# Fitting a minibinder to a bacterial DUF4214 domain-containing protein

The binder covered a largely helical surface on its target, a bacterial DUF4214 domain-containing protein. Aromatic and aliphatic side chains formed the middle of this surface, with arginines along its sides, a cluster of lysines at one end and a tryptophan-rich rim at the other.

Target sequence: MDFIQGFKPMLTPKEMLHMGIFGGTYFAELIDYKMFPSNWFEDLDESYFLSKNYLTNVNHFKIRSGQTQKQWEEKGWIHEDDPRGWFEWYCKFFLGRRHEDDERQINRWLAFCGPNGRWKNSIYSKIYQKKSTINKSFNVSPRIQQSLLHWSYLVNKKDFEDWKFNKGINSKGH

Starting 81-residue binder: MSEEERRRRIREEMERIREEMDRIEERRDEQLLIMIEMFQKLGGDPDYPKISKILFEAYEKTGERLKKLFLRYERLEEELR

Predicted structure:
């Protein structure tokens, strides 16, 4: 996988599907999952990718994400080649497609999941304030965590330590 | 006032603060979820920076309230030691 200036998705498309995303609905309409490697779907129940209904219990965090699946084409955010949005683009990019839309989609990831992302930093702030750890954070803002997972991001120890450093919490060397 | 009564009053105030912090944290999650939805729907809209600034400023204000409550909670916790 090529990295463009800080683009570092944490999970492969297969890992995201197996963890549980989009309530199991992502490939139920618009795109045919068979265009992707069959091994992504081996040992994966169809409720994880072909469900007609949003199944909250399929999601890794057991909750509906805050993201909508609605099209935004009149506003110019959906490219016609990737009608299901960022995850479809990511699947194709991961497999080696290079496309005119790559820079835009990478910049969207950076705005949402990059170092200054408000969403992940809210979770790190809560973990810190509750004197908790990454390992005990499953129930911290689970709707936001599920949304981040749809962009291949999970809260993690390295980013938590970076967040603490940037806030000056460890400025005295611990 | 007895030491037992003093400690009970401190724990009661800490509980009130914890409850208020939990309410503010839930409100802040809703603010962030609204911003996710607008990011997805309005990112190419020429008015998006103006709209997002309003939402981010509201988010910062609830953050400052939460910070003040957290500092007060920590001071009370120290008094129980």
């Amino acid at each position: 996988m090529d990295f463009i200036q800080g683009f570092k998705p944490m999970l492969t498309p297969k890992e995201m599907l197996h963890m549980g995303i989009f309530g199991g609905t992502y490939f139920a309409e618009l795109i045919d999952y068979k265009m992707f490697p069959s091994n992504w779907f081996e040992d994966l129940d169809e409720s994880y990718f072909l469900s007609k209904n949003y199944l909250t219990n399929v999601n890794h965090f057991k909750i509906r994400s805050g993201q909508t699946q609605k099209q935004w084409e009149e506003k110019g955010w959906i490219h016609e080649d990737d009608p299901r949005g960022w995850f479809e683009w990511y699947c194709k990019f991961f497999l080696g497609r290079r496309h005119e839309d790559d820079e835009r989609q990478i910049n969207r990831w950076l705005a949402f999941c990059g170092p200054n992302g408000r969403w992940k930093n809210s979770i790190y702030s809560k973990i810190y304030q509750k004197k908790s750890t990454i390992n005990k954070s499953f129930n911290v803002s689970p709707r936001i965590q599920q949304s981040l997972l749809h962009w291949s991001y999970l809260v993690n120890k390295k980013d938590f330590e970076d967040w603490k450093f940037n806030k000056g919490i460890n400025s005295k060397g611990h | 006032m007895s030491e037992e009564e003093r400690r009970r009053r401190i724990r009661e105030e800490m509980e009130r603060i914890r409850e208020e912090m939990d309410r503010i944290e839930e409100r802040r999650d809703e603010q962030l979820l609204i911003m996710i939805e607008m990011f997805q729907k309005l990112g190419g809209d020429p008015d998006y920076p103006k709209i997002s600034k309003i939402l981010f400023e509201a988010y910062e204000k609830t953050g400052e309230r939460l910070k003040k409550l957290f500092l007060r909670y920590e001071r009370l916790e120290e008094e129980l030691r």

All structures and outcomes described here were predicted by computation, and none was measured.

The binder's first helix laid Leu32, Leu33 and Ile36 across a patch that included target Phe112, Trp119 and Ile144. Its second helix reached target Arg118, Gln129 and Lys131. Each round mutated the incumbent, the best design so far, and was judged against it.

## The aromatic patch and its polar borders

Round 1 combined Q40R and K41A, and computed binding went down. In the first helix, binder Gln40 had rested against target Trp72, while binder Lys41 only grazed the rim. The variant could not be placed reliably, so neither mutation could be singled out.

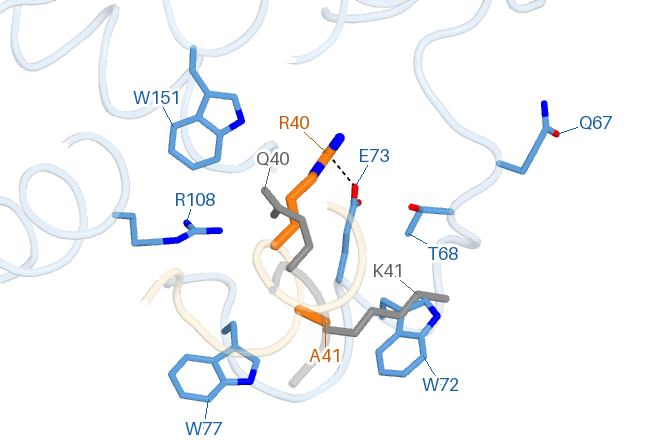
Q40R and K41A near target Trp72, Trp77 and Arg108, with old side chains gray, new ones orange and target residues blue. These views use one predicted model apiece and draw its polar contacts as dashes; a bond that most other predictions lack is treated as absent in the text.

With F39A and L42Y in round 2, computed binding fell steeply. Binder Phe39 had lain against target Arg108 and Ala111, whereas binder Leu42 hardly reached target Trp77. Losing the ring's broad packing surface was a plausible cause, but no dependable pose emerged, and the tyrosine may have contributed.

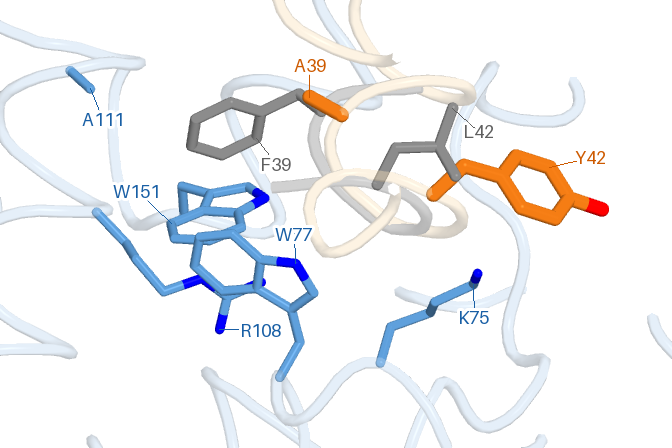
F39A and L42Y, laid onto the earlier design's pose, near target Trp77, Arg108 and Ala111.

Round 3, D29E with F56M, was predicted to be harmful. Binder Asp29 had formed a salt bridge with target Lys126 and a hydrogen bond with Ser141, and binder Phe56 had leaned on target Arg118. Glutamate keeps the charge but reaches farther, which may have spoiled that polar fit, although the pair's uncertain placement left this open.

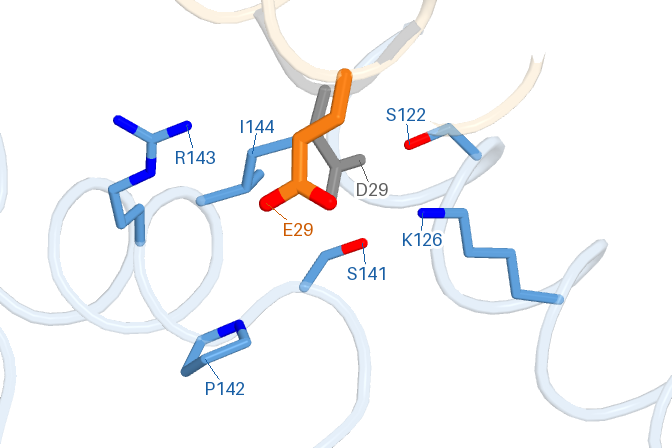
D29E among target Lys126, Ser141 and Ile144.

In round 4, F39W alone lowered computed binding. The phenylalanine's contacts with target Arg108 and Ala111 gave way to no clear arrangement. Being aromatic was apparently not enough here, perhaps because the larger indole ring fitted poorly.

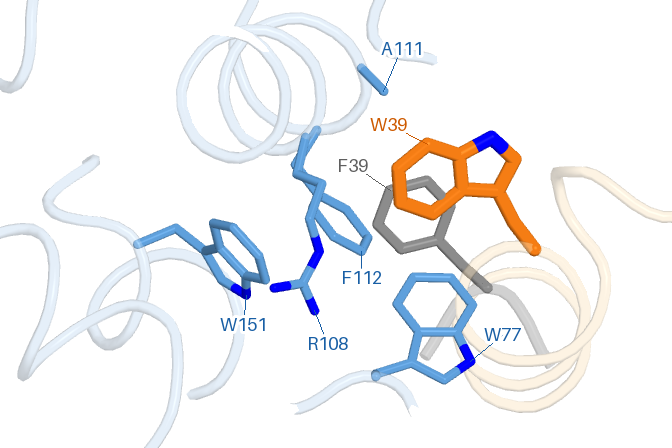
F39W beside target Arg108, Ala111 and Trp151.

F56L, in round 5, was predicted to be harmless, but brought no gain and was not kept. Leucine still packed against target Arg118 from the second helix, though binder Glu60 lost its salt bridge to that arginine. Neither the ring nor that bridge seemed essential.

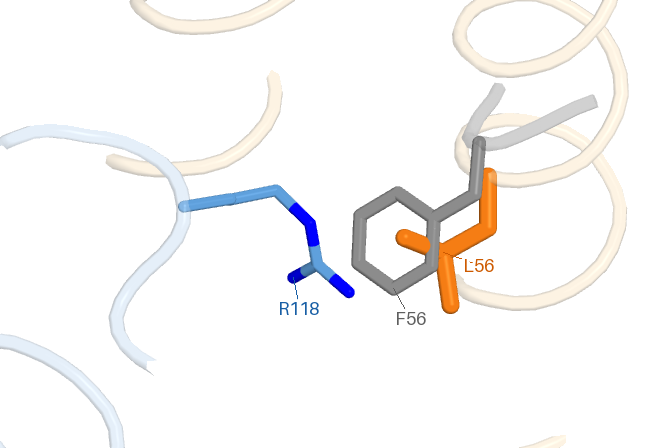
F56L next to target Arg118.

Round 6 paired E37K with G44N, and computed binding dropped. Binder Glu37 had lacked a steady partner, and Gly44, in the binder's loop, had only brushed target Trp77. Those contacts did not explain the result, and the variant had no trustworthy pose.

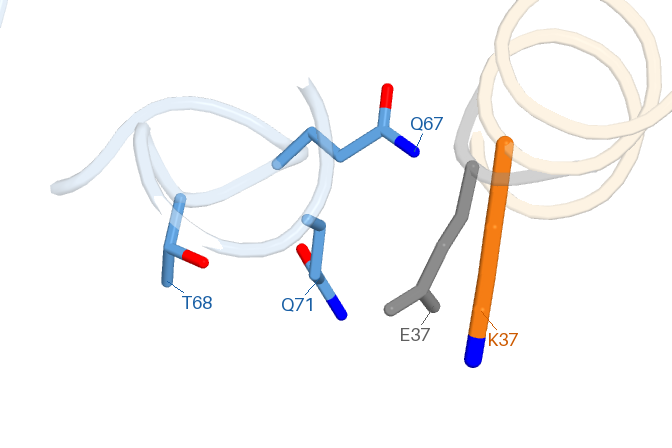
E37K near target Gln67, Thr68 and Gln71.

Round 7's I36E was predicted to do harm. Binder Ile36 had nestled against target Phe112 and Trp119, and with glutamate the binder's position became uncertain. Burying a charge against aromatic rings strips away its water with little compensation, a likely reason for the decline.

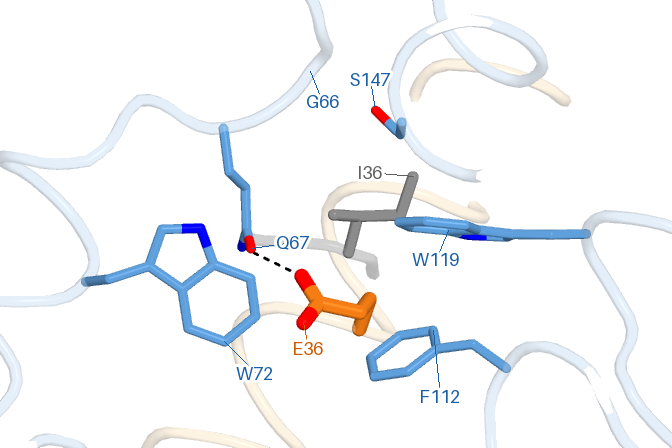
I36E facing target Phe112, Trp119 and Ser147.

I36L and K41R left computed binding about level in round 8, so the starting design remained the incumbent. Binder Leu36 kept the contacts with target Phe112 and Trp119, and binder Arg41 lay against target Lys75, while the bridge from binder Glu60 to target Arg118 disappeared. A hydrophobic side chain of similar size appeared acceptable at position 36.

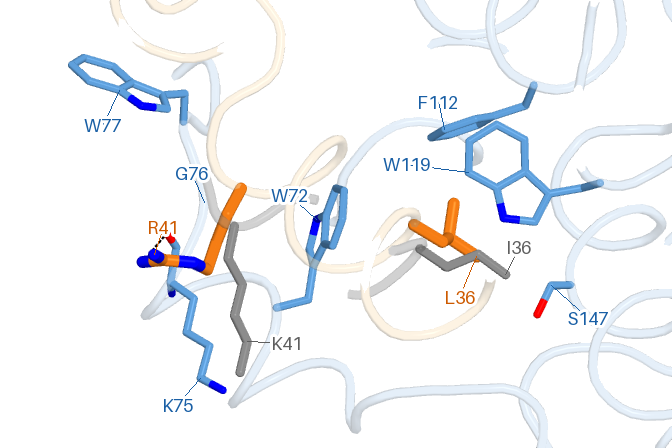
I36L and K41R with target Lys75, Phe112 and Trp119.

## The lysine cluster, the central patch and the rim

Round 9 introduced E25P and F39N, which were predicted to be very harmful. Binder Glu25 had packed against target Lys126 and paired with Lys130. No reliable pose showed what followed, but proline could have distorted the first helix, and a small, polar asparagine probably replaced binder Phe39 poorly.

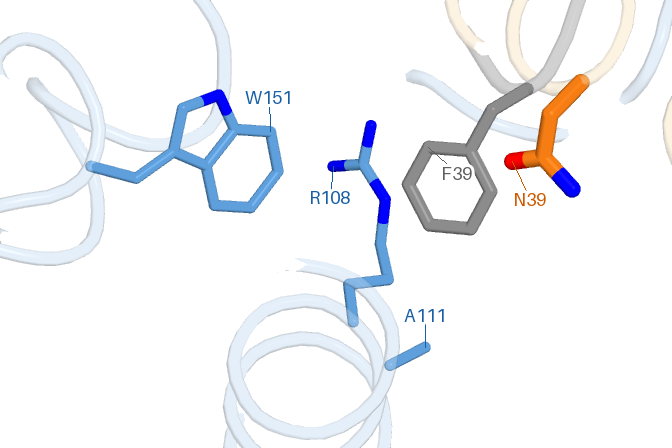
F39N, laid onto the earlier design's pose, near target Arg108, Ala111 and Trp151.

After K41L and L66Q in round 10, computed binding went down. Binder Lys41 had made only glancing contact with the rim, as had second-helix Leu66 with target Gln129. With the variant's placement unresolved, such slight contacts offered no explanation.

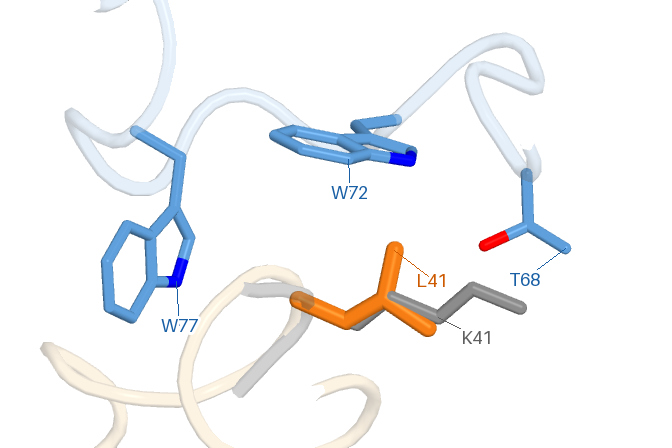
K41L near target Thr68, Trp72 and Trp77.

Round 11 tried E25W, and computed binding rose sharply, making this variant the incumbent. Binder Trp25 gave up the salt bridge but spread across target Lys126, Gln129 and Lys130, and hydrogen-bonded to Gln129. Binder Leu66 also settled against that glutamine, and binder Arg18 no longer sat near the like charge of target Lys130. Lysines have long hydrocarbon stems beneath their charged tips, which probably explained why a broad ring suited so polar a patch.

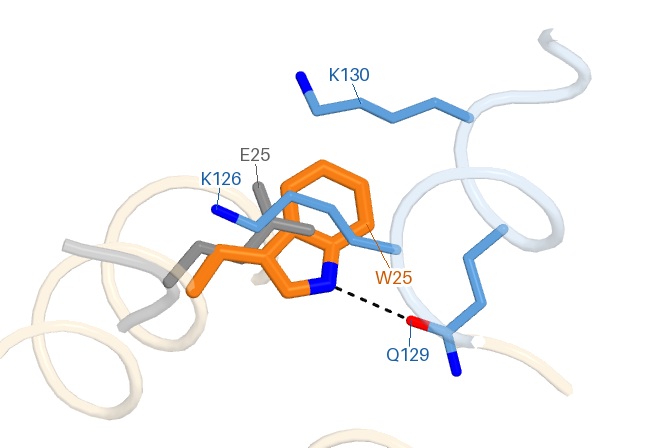
E25W alongside target Lys126, Gln129 and Lys130.

I36V was predicted to be harmful in round 12 and was set aside. Valine still touched target Phe112 and Trp119, but binder Phe39 lost contact with target Arg108. One carbon smaller than isoleucine or leucine, valine may have underfilled the space.

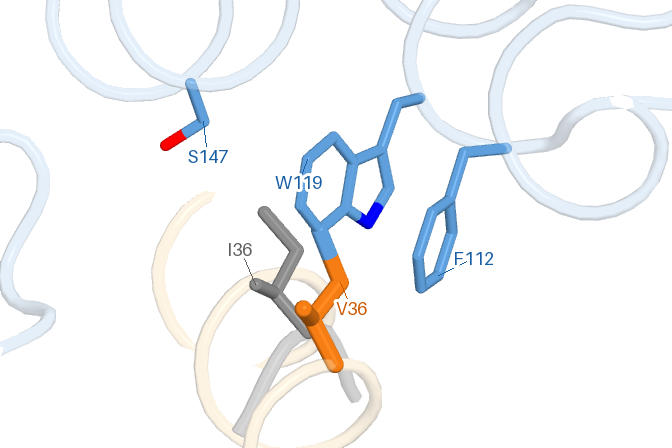
I36V against target Phe112, Trp119 and Ser147.

In round 13, I36F and K41A raised computed binding, and both were carried forward. Binder Phe36 retained target Phe112 and Trp119 and also reached Ser147, Leu148 and Trp151. Binder Lys41, which in the incumbent lay against the like-charged target Lys75, became an alanine touching target Trp72. Meanwhile, binder Gln40 gained packing with target Phe112 and hydrogen bonds with Trp151 and Arg108, the latter through backbone. Fuller packing, reduced repulsion or both could have been responsible.

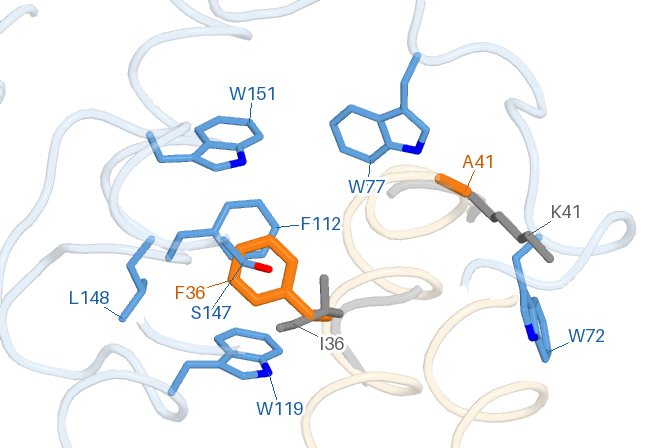
I36F and K41A amid target Trp72, Phe112, Trp119 and Trp151.

W25Y sent computed binding far down in round 14, so tryptophan stayed. Binder Tyr25 still met target Lys126 and Gln129 but lost the packing with Lys130 and the hydrogen bond to Gln129. Binder Phe36 also parted from target Leu148 and Trp151, and binder Leu66 from target Gln129. The indole's size and hydrogen-bonding geometry may have helped seat the whole binder.

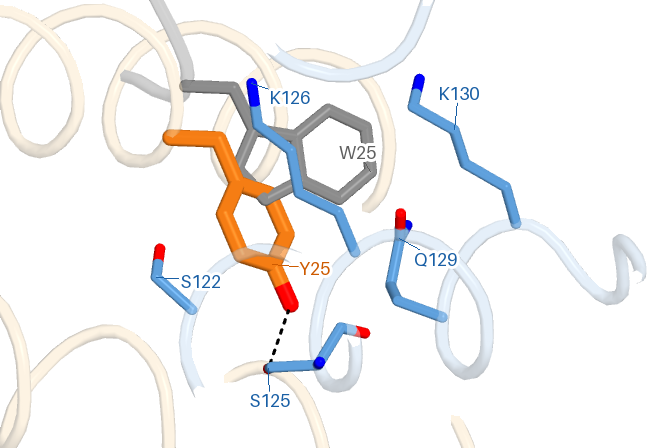
W25Y beside target Lys126, Gln129 and Lys130.

## The Arg118 flank and the aromatic surface

Round 15's M35E and L55W were predicted to be helpful and entered the incumbent. Binder Met35 had merely packed against target Arg118, whereas glutamate formed a salt bridge with it and touched target Trp119. Binder Tyr59 gained a hydrogen bond to the backbone of target Arg118 and contact with Ser122, though binder Leu66 left target Gln129. The charge pair was the more obvious explanation, since binder position 55 had no steady target contact before or after, but an indirect effect of the tryptophan remained possible.

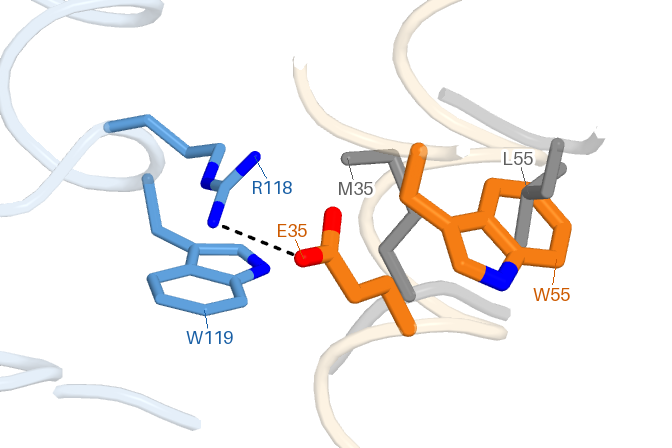
M35E and L55W shown with target Arg118 and Trp119.

With M38I and L42I in round 16, computed binding hardly moved, and neither was retained. Binder position 38 still had no lasting target contact, and position 42 still only skimmed target Trp77. Packing between binder Glu35 and target Trp119, and between binder Phe56 and target Arg118, vanished at little apparent cost.

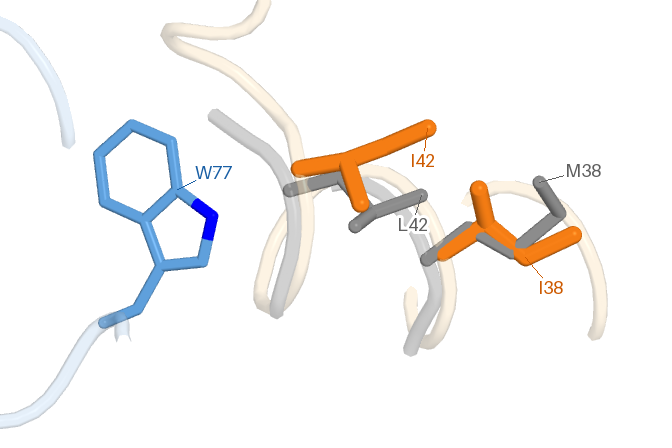
M38I and L42I shown with target Trp77.

Round 17 combined F36I and S52N, and computed binding went up, giving a new incumbent. Binder Ser52 had scarcely reached target Arg118, but the longer asparagine hydrogen-bonded to it. The restored binder Ile36 touched target Phe112, Trp119, Ile144 and Ser147, giving up Leu148 and Trp151. Binder Phe39 now met target Trp151 and binder Arg28 hydrogen-bonded to target Ser125, while binder Asp22 lost a salt bridge with target Lys130 and binder Gln40 lost packing with target Phe112 and Trp151. Phenylalanine thus seemed dispensable at position 36, although the gain could not be assigned to either mutation.

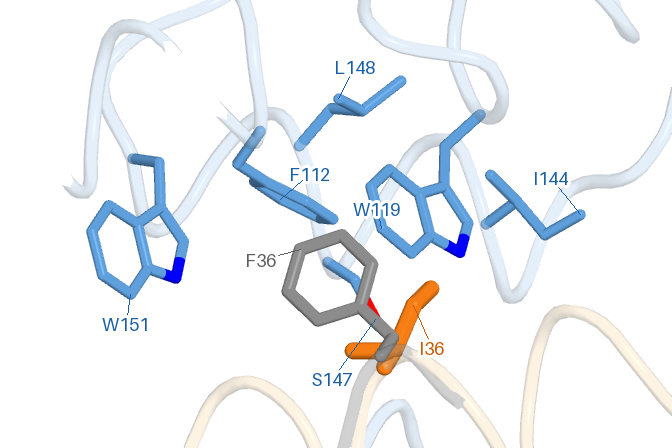
F36I among target Phe112, Trp119, Ile144 and Ser147.

## The whole interface

The design from round 17 was the best overall, with computed binding far above that of the start. It carried E25W, M35E, K41A, S52N and L55W.

Final sequence: MSEEERRRRIREEMERIREEMDRIWERRDEQLLIEIEMFQALGGDPDYPKINKIWFEAYEKTGERLKKLFLRYERLEEELR

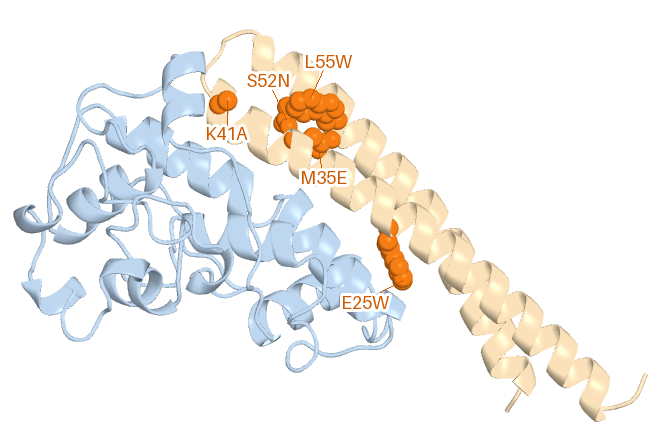
The final complex, with the target pale blue, the binder pale orange and side chains that differ from the start as orange spheres.

The predictions favored a binder helix with a hydrophobic center, where Leu32, Leu33 and position 36 covered target Phe112, Trp119 and Ile144. Isoleucine, leucine and phenylalanine all appeared workable at position 36, while valine and glutamate were disfavored. The clearest preference was for tryptophan at binder position 25, lying across target Lys126, Gln129 and Lys130. Toward the opposite end, binder Phe39 was best left in place.

Around this center, the favored design kept binder Asp29 paired with target Lys126 and binder Gln40 against target Trp72. It had alanine rather than lysine near target Lys75, and met target Arg118 with the acidic and hydrogen-bonding side chains of binder Glu35, Asn52 and Tyr59. These border preferences came from paired mutations and were therefore less certain. The predictions also argued against treating aromatic residues as interchangeable, since tyrosine at binder position 25 and tryptophan at position 39 each lowered computed binding.